Mutating a nanobody against malonate decarboxylase acyl carrier protein

The target, bacterial malonate decarboxylase acyl carrier protein: METLNFKYAATKKISNRAHVGVVGSGDLEVLMEPSNDNFATVVIRTRFDGYKEIWKNILDEFFSTNAVAASFEINDFGATPGMVSMRLFQALEVSENE

The starting nanobody (VHH): QVQLVESGGGLVQAGDSLRLACAASGIDFILYQIGWFRQAPGKEREYIARILPITGRAYYADSVKGRYTISRDNAKNTAYLQMNSLKPEDTANYYCAASRLLLGRTSAGDYAYWGQGTQVTVSS

Backbone model:
């Protein structure tokens, strides 16, 4: 069980929070809240130790194309890298006005 | 190599319907937002519709809202544009485009990959 923290420069603003994913084996929960600063901040609570570099690689790629000013809270229950990426993109989709 | 191929264009009469398809290859389709644009002779390329990859939420330009429906079938790597109640002013070359960028992507410059287009001609 680890808590990981990451921070990225981000200038694109969002207006809506998002809450996606489920508490269950092989998935993760993502809570994304709009931020008034110019950063994306990420707090990860994961069941598995020693995967920090994998998390960093996923987040570096995600924020290289979709940097939004928001706080991300992630609760990981054993998601694959592909599932992590999908839930992050899903959160962005949900944050867009209908 | 990334390839987008539009099909389903043709000559129809006002009031008719057409369904366009955009078949994608060379990308991981489930990661891409798909947009449709059109260009009439002498005009700038016009945004029509876009569909988000995961939620499937669709957005439309006011000029086509209520008449056009965008959809996608991720298992077939294909997006569709159902066009109903066609008018002569809908005559244009129709393009599909793909982007990994999300959030409000209605400009042609937001899209990295483009098809060659399919002609739709609506006669009165």

The site combines helical target residues (E61, T65, S85, M86, F89, Q90 and L92 through S95) with loop residues (K12, I14, N66, V68 and E96 through E98). The nanobody's CDR2 lies along E93 to E98, its CDR3 reaches E61, T65, N66, F89, L92, E96 and K12, and L31 in CDR1 touches F89.

Nothing here is measured: every structure and outcome is a prediction. Numbering is sequential along each chain, with no antibody scheme. Mutations are always in the nanobody, and "the parent" means the best design so far.

Design 1. L52Y+T55R+L103K+R105E is expected to weaken the complex greatly. The model cannot place this variant with confidence, so only the parent's contacts offer clues. There, T55 hydrogen-bonds to target E93, and L103 packs against target K12, L92 and E96. Lysine at 103 could bring like charges together, but four simultaneous mutations obscure the cause.

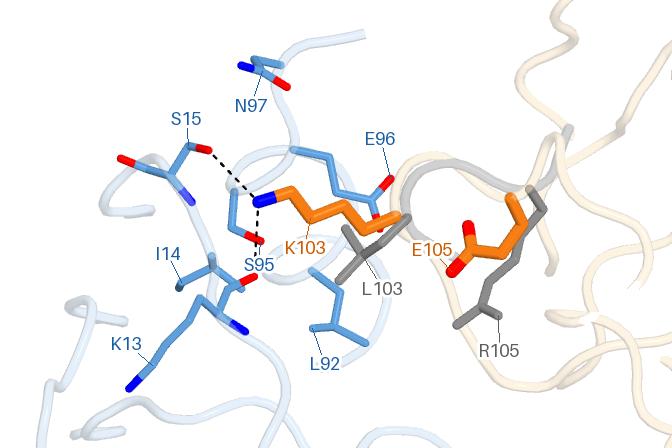
L103K and R105E (old side chains gray, new ones orange) near target K13, L92 and E96 (blue). These views use one predicted model apiece and draw its polar contacts as dashes; the text goes by what most predictions agree on, which may be fewer bonds.

Design 2. According to the model, Y59I+L103N sharply decreases binding, with no reliable pose. The parent's Y59 rests on target E96 and E98 and hydrogen-bonds to the backbone of N97. Isoleucine cannot make that side-chain bond, and polar asparagine is probably a poor substitute for leucine against target L92.

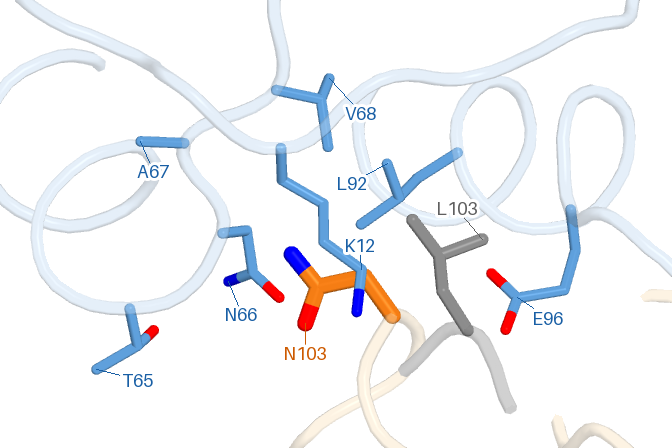
L103N with target K12, V68, L92 and E96.

Design 3. I54Y+Y59F against the parent: the parent has the advantage in predicted binding. Y54 keeps the backbone bond to target E93 but trades M86 and F89 for V94. F59, lacking the hydroxyl, loses target N97 and E96. Elsewhere, nanobody L31 leaves F89 and R57 loses its salt bridge to E98. New packing by T55, L102 and L103 apparently does not compensate.

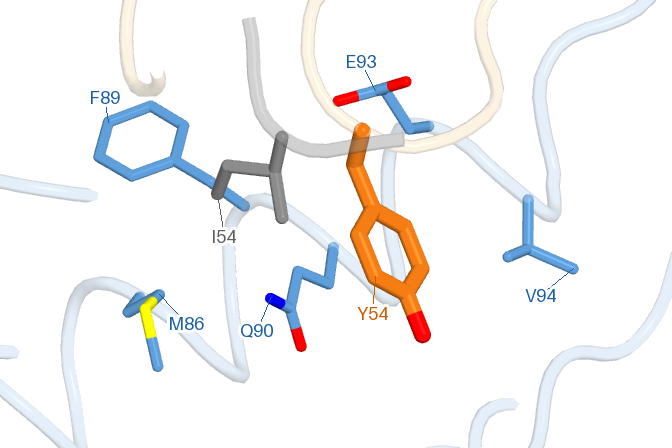
I54Y with target M86, F89, Q90, E93 and V94.

Design 4. R50E+G56S+R100E+L101F has much lower predicted affinity than the parent and no trustworthy pose. R50 and R100 normally form salt bridges with target E96 and E61. Reversing both charges would turn attraction into repulsion, a likely explanation, although the mutations beside target E93 (G56S) and T65 (L101F) may contribute.

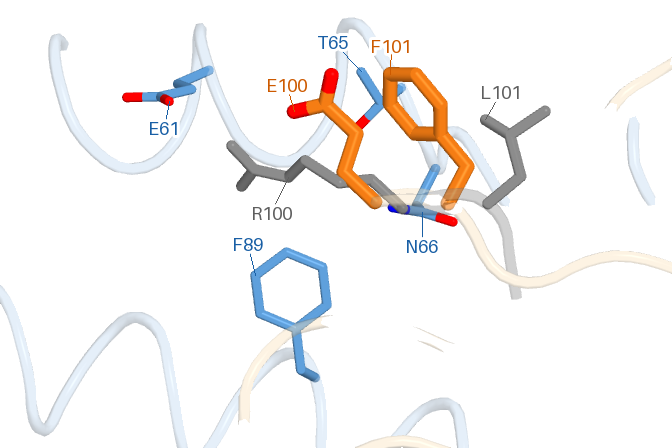
R100E and L101F, laid onto the parent's pose, with target E61, T65 and N66.

Design 5. The computed change in binding for L103N+R105S is a large decrease, and the pose is uncertain. Serine removes a positive charge near target K12, which seems harmless in principle. Suspicion therefore falls on L103N, shared with design 2, and the loss of leucine's nonpolar packing.

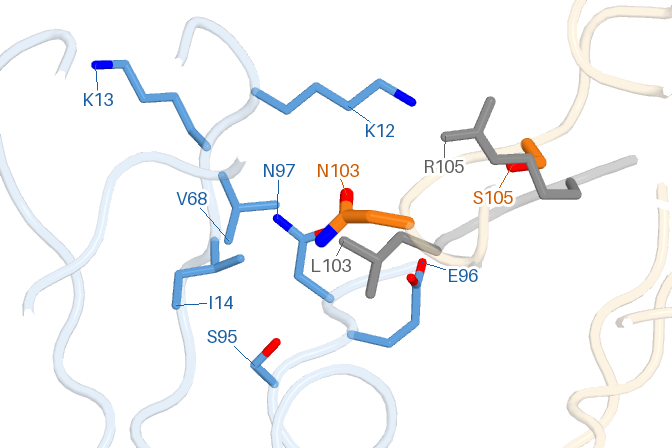
L103N and R105S with target K12, I14, V68 and E96.

Design 6. For this nanobody, R50Y+P53K+R100E+G104N severely hinders predicted binding, and no dependable pose emerges. Both salt-bridging arginines go, along with the proline that packs on target E93. G104 bonds to target E96 through its backbone, in a geometry that may tolerate a side chain poorly.

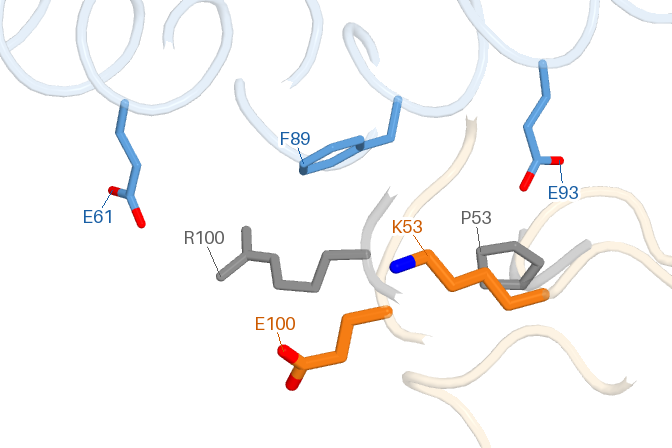
R100E and P53K with target E61, F89 and E93.

Design 7. I34M+L52Y is expected to strengthen the complex. Where L52 packs only on target E93, Y52 also reaches E96 and hydrogen-bonds to it, although nanobody L103 loses its own E96 contact. A long ring tipped with a hydroxyl suits this acidic stretch and plausibly explains the gain. Position 34 has no steady target contact either way, but an indirect effect is possible. L52Y also appears in design 1, so its companions probably cause that loss. This becomes the parent.

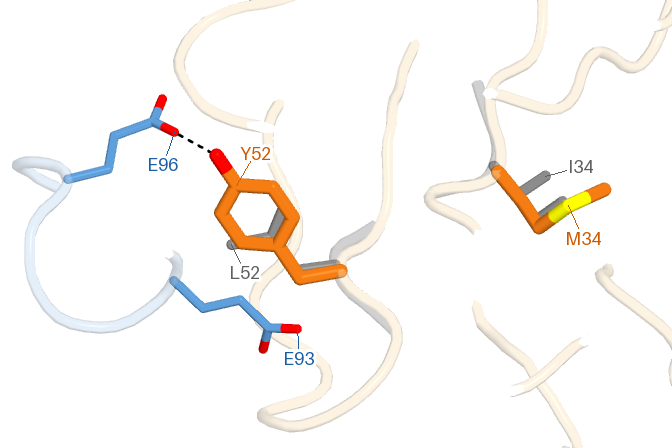
L52Y and I34M with target E93 and E96.

Design 8. The model has Y59E+L102W binding far more weakly, without a credible pose. Glutamate at 59 would face target E96 and E98, both negative. L102 packs on target F89 and L92 while its backbone bonds to N66, and tryptophan may be too bulky for that spot.

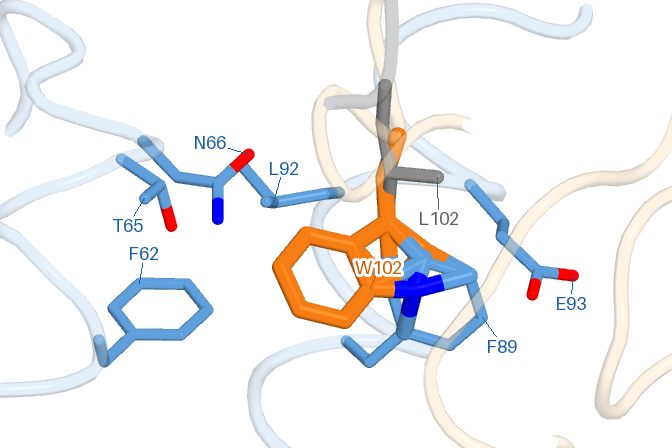
L102W with target N66, F89, L92 and E93.

Design 9. I54V+L101R against the parent: the variant has the advantage in predicted binding. V54 retains the parent's packing on target M86, Q90 and E93 and its backbone bond to E93. R101 only grazes target T65 and N66, whereas leucine packs on T65. The contacts do not explain the gain, though extra positive charge may suit this acidic site. Both mutations carry forward.

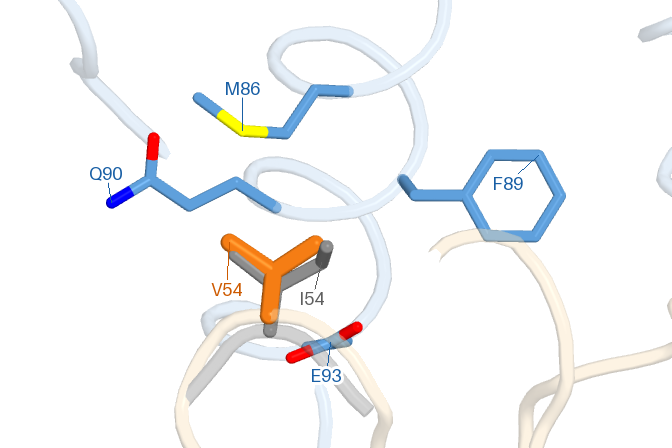
I54V with target M86, F89, Q90 and E93.

Design 10. Predicted affinity for G56T+R100H is far below the parent's, with no settled pose. The parent's R100 pairs with target E61 and bonds to N66 through the backbone. Histidine is shorter and mostly neutral, so it is unlikely to keep the salt bridge. Threonine also adds a branched side chain where glycine just brushes target E93.

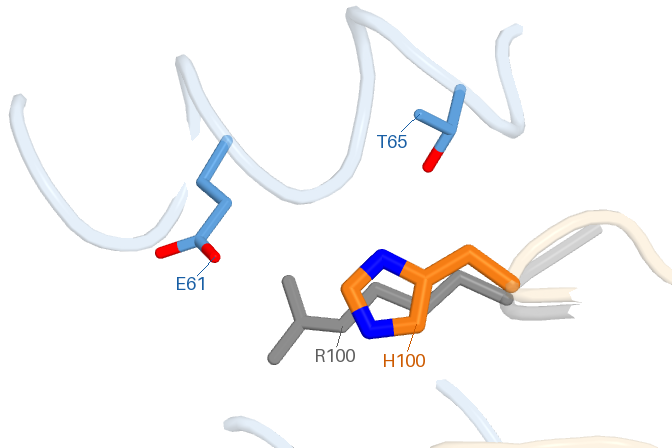
R100H with target E61 and T65.

Design 11. With L31K+P53V+Y59R+R100P, computed binding drops steeply and the pose is unreliable. L31 on target F89, P53 on E93, Y59 on E96 to E98 and R100 on E61 all change at once. Arginine at 59 looks complementary in charge, but any benefit is hidden, and proline at 100 cannot form a salt bridge.

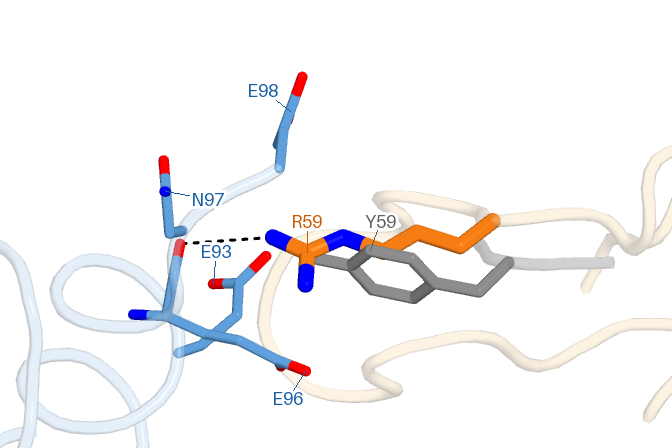
Y59R with target E93, E96, N97 and E98.

Design 12. Y52I+P53N is predicted to hinder binding badly, and the model finds no convincing placement. Isoleucine lacks the hydroxyl that bonds to target E96. Replacing proline may also loosen CDR2 just where it packs against target E93.

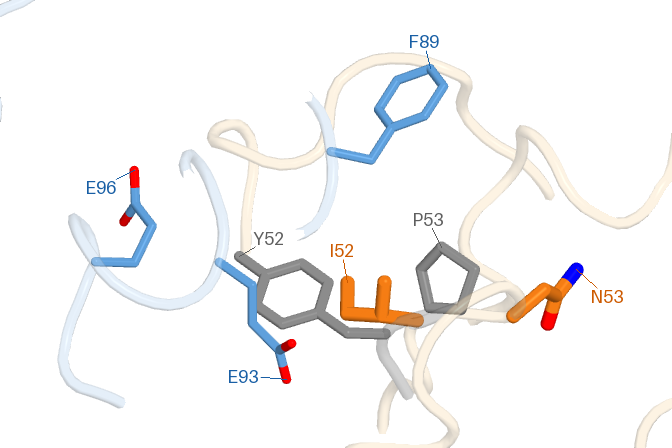
Y52I and P53N with target F89, E93 and E96.

Design 13. Y52F+P53L+V54T+L102I is expected to leave the complex much weaker, with its pose in doubt. Most of these swaps look conservative, yet F52 cannot make tyrosine's bond to target E96, T54 brings a polar group toward M86, and I102 branches differently against F89 and L92. Proline 53 is lost too, so no single culprit stands out.

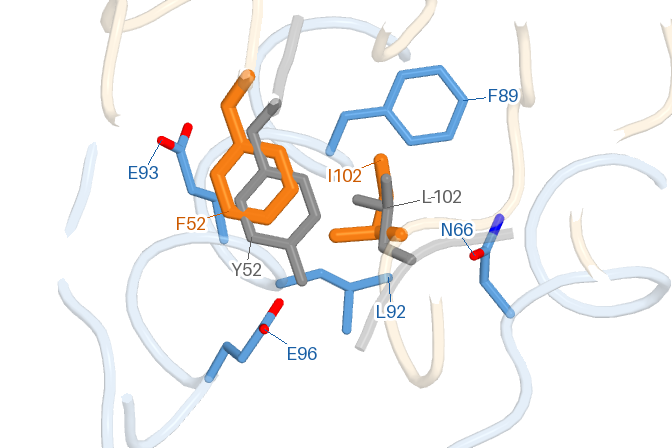
L102I and Y52F with target F89, L92, E93 and E96.

Design 14. According to the model, T55S+R57N+Y59N+R100Q greatly decreases binding and yields no firm pose. The parent's R57 hydrogen-bonds to the target backbone at E93 and E96, and Y59 does so at N97. Asparagines are probably too short for either job, and neutral Q100 gives up the charge pairing with target E61.

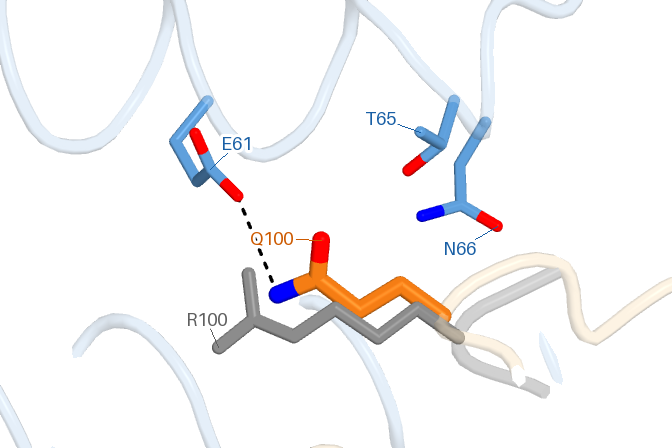
R100Q with target E61, T65 and N66.

Design 15. R50Y+T55K against the parent: predicted binding favors the parent by a wide margin, and the variant's pose is unresolved. Tyrosine removes the salt bridge to target E96. Lysine might seem a good partner for target E93, but T55 already holds it through both backbone and side chain, a close fit that a long residue is unlikely to reproduce.

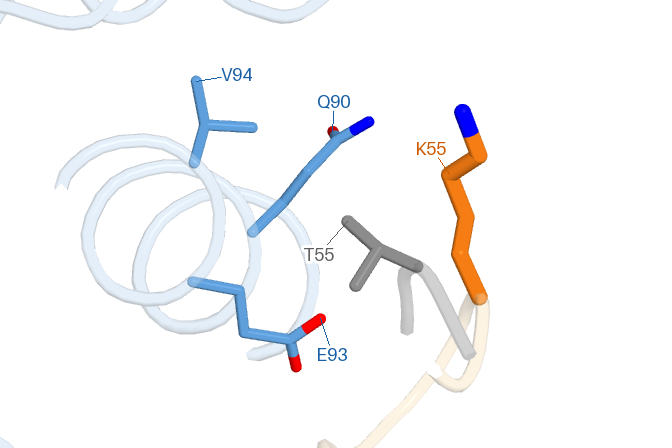
T55K, laid onto the parent's pose, with target Q90, E93 and V94.

Design 16. Y32T+R105V+S107R+A112K has higher predicted affinity than the parent. None of the new side chains touches the target steadily. Valine does remove the like-charge approach of R105 to target K12, and nanobody L102 gains packing on E93. Relief of repulsion, added positive charge elsewhere or a change in loop shape could each contribute. All four carry forward.

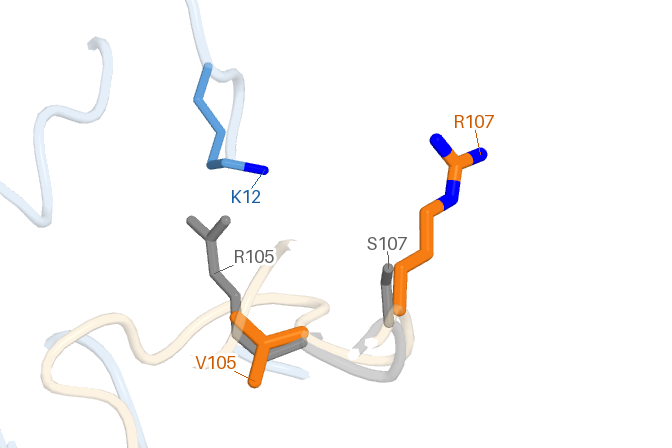
R105V and S107R with target K12.

Design 17. The computed change for R50Q+Y52L+P53R+T55H is a large loss of binding, with no dependable pose. Q50 and L52 give up the salt bridge and side-chain hydrogen bond to target E96, while bulkier residues replace P53 and T55 against E93. The starting nanobody also has L52, so that reversion alone is unlikely to explain the collapse.

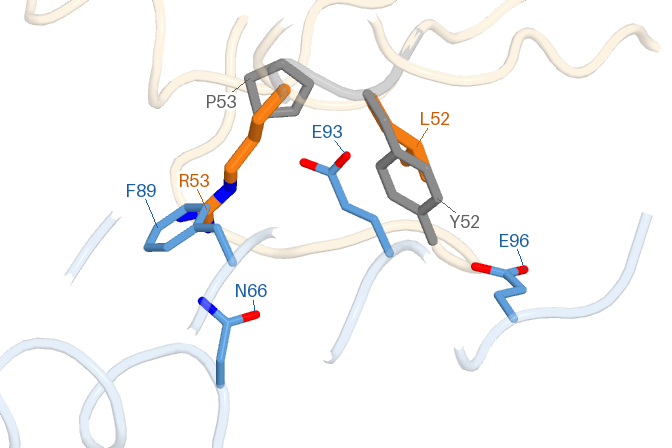
Y52L and P53R, laid onto the parent's pose, with target F89, E93 and E96.

The best overall is design 16, which differs from the start by Y32T+I34M+L52Y+I54V+L101R+R105V+S107R+A112K. It is predicted to bind far better, with a confidently modelled interface in which R101 packs on target T65 and L103 again touches E96.

Its sequence: QVQLVESGGGLVQAGDSLRLACAASGIDFILTQMGWFRQAPGKEREYIARIYPVTGRAYYADSVKGRYTISRDNAKNTAYLQMNSLKPEDTANYYCAASRRLLGVTRAGDYKYWGQGTQVTVSS

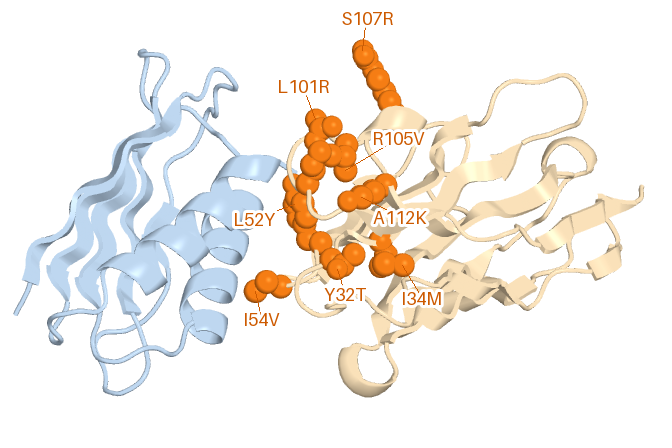
The final complex, with the target pale blue, the nanobody pale orange and the mutated side chains as orange spheres.

So what does this target want? Bearing in mind that no mutation is tested alone, the predictions favor a CDR2 fitted closely to target E93 through E98: arginines at 50 and 57, tyrosines at 52 and 59 for packing plus hydrogen bonding, and compact P53, V54 and T55 against E93. In CDR3 they favor R100 paired with target E61, G104 left in place, and leucines at 102 and 103 on the nonpolar patch around target F89 and L92, supported by L31 from CDR1. Extra positive charge at 101, 107 and 112 and a neutral residue at 105 accompany the predicted gains.

The predictions argue against acidic residues facing the target's glutamates, giving up R50 or R100, replacing P53, polar residues at 103, and bulky ones at 54, 55 or 102.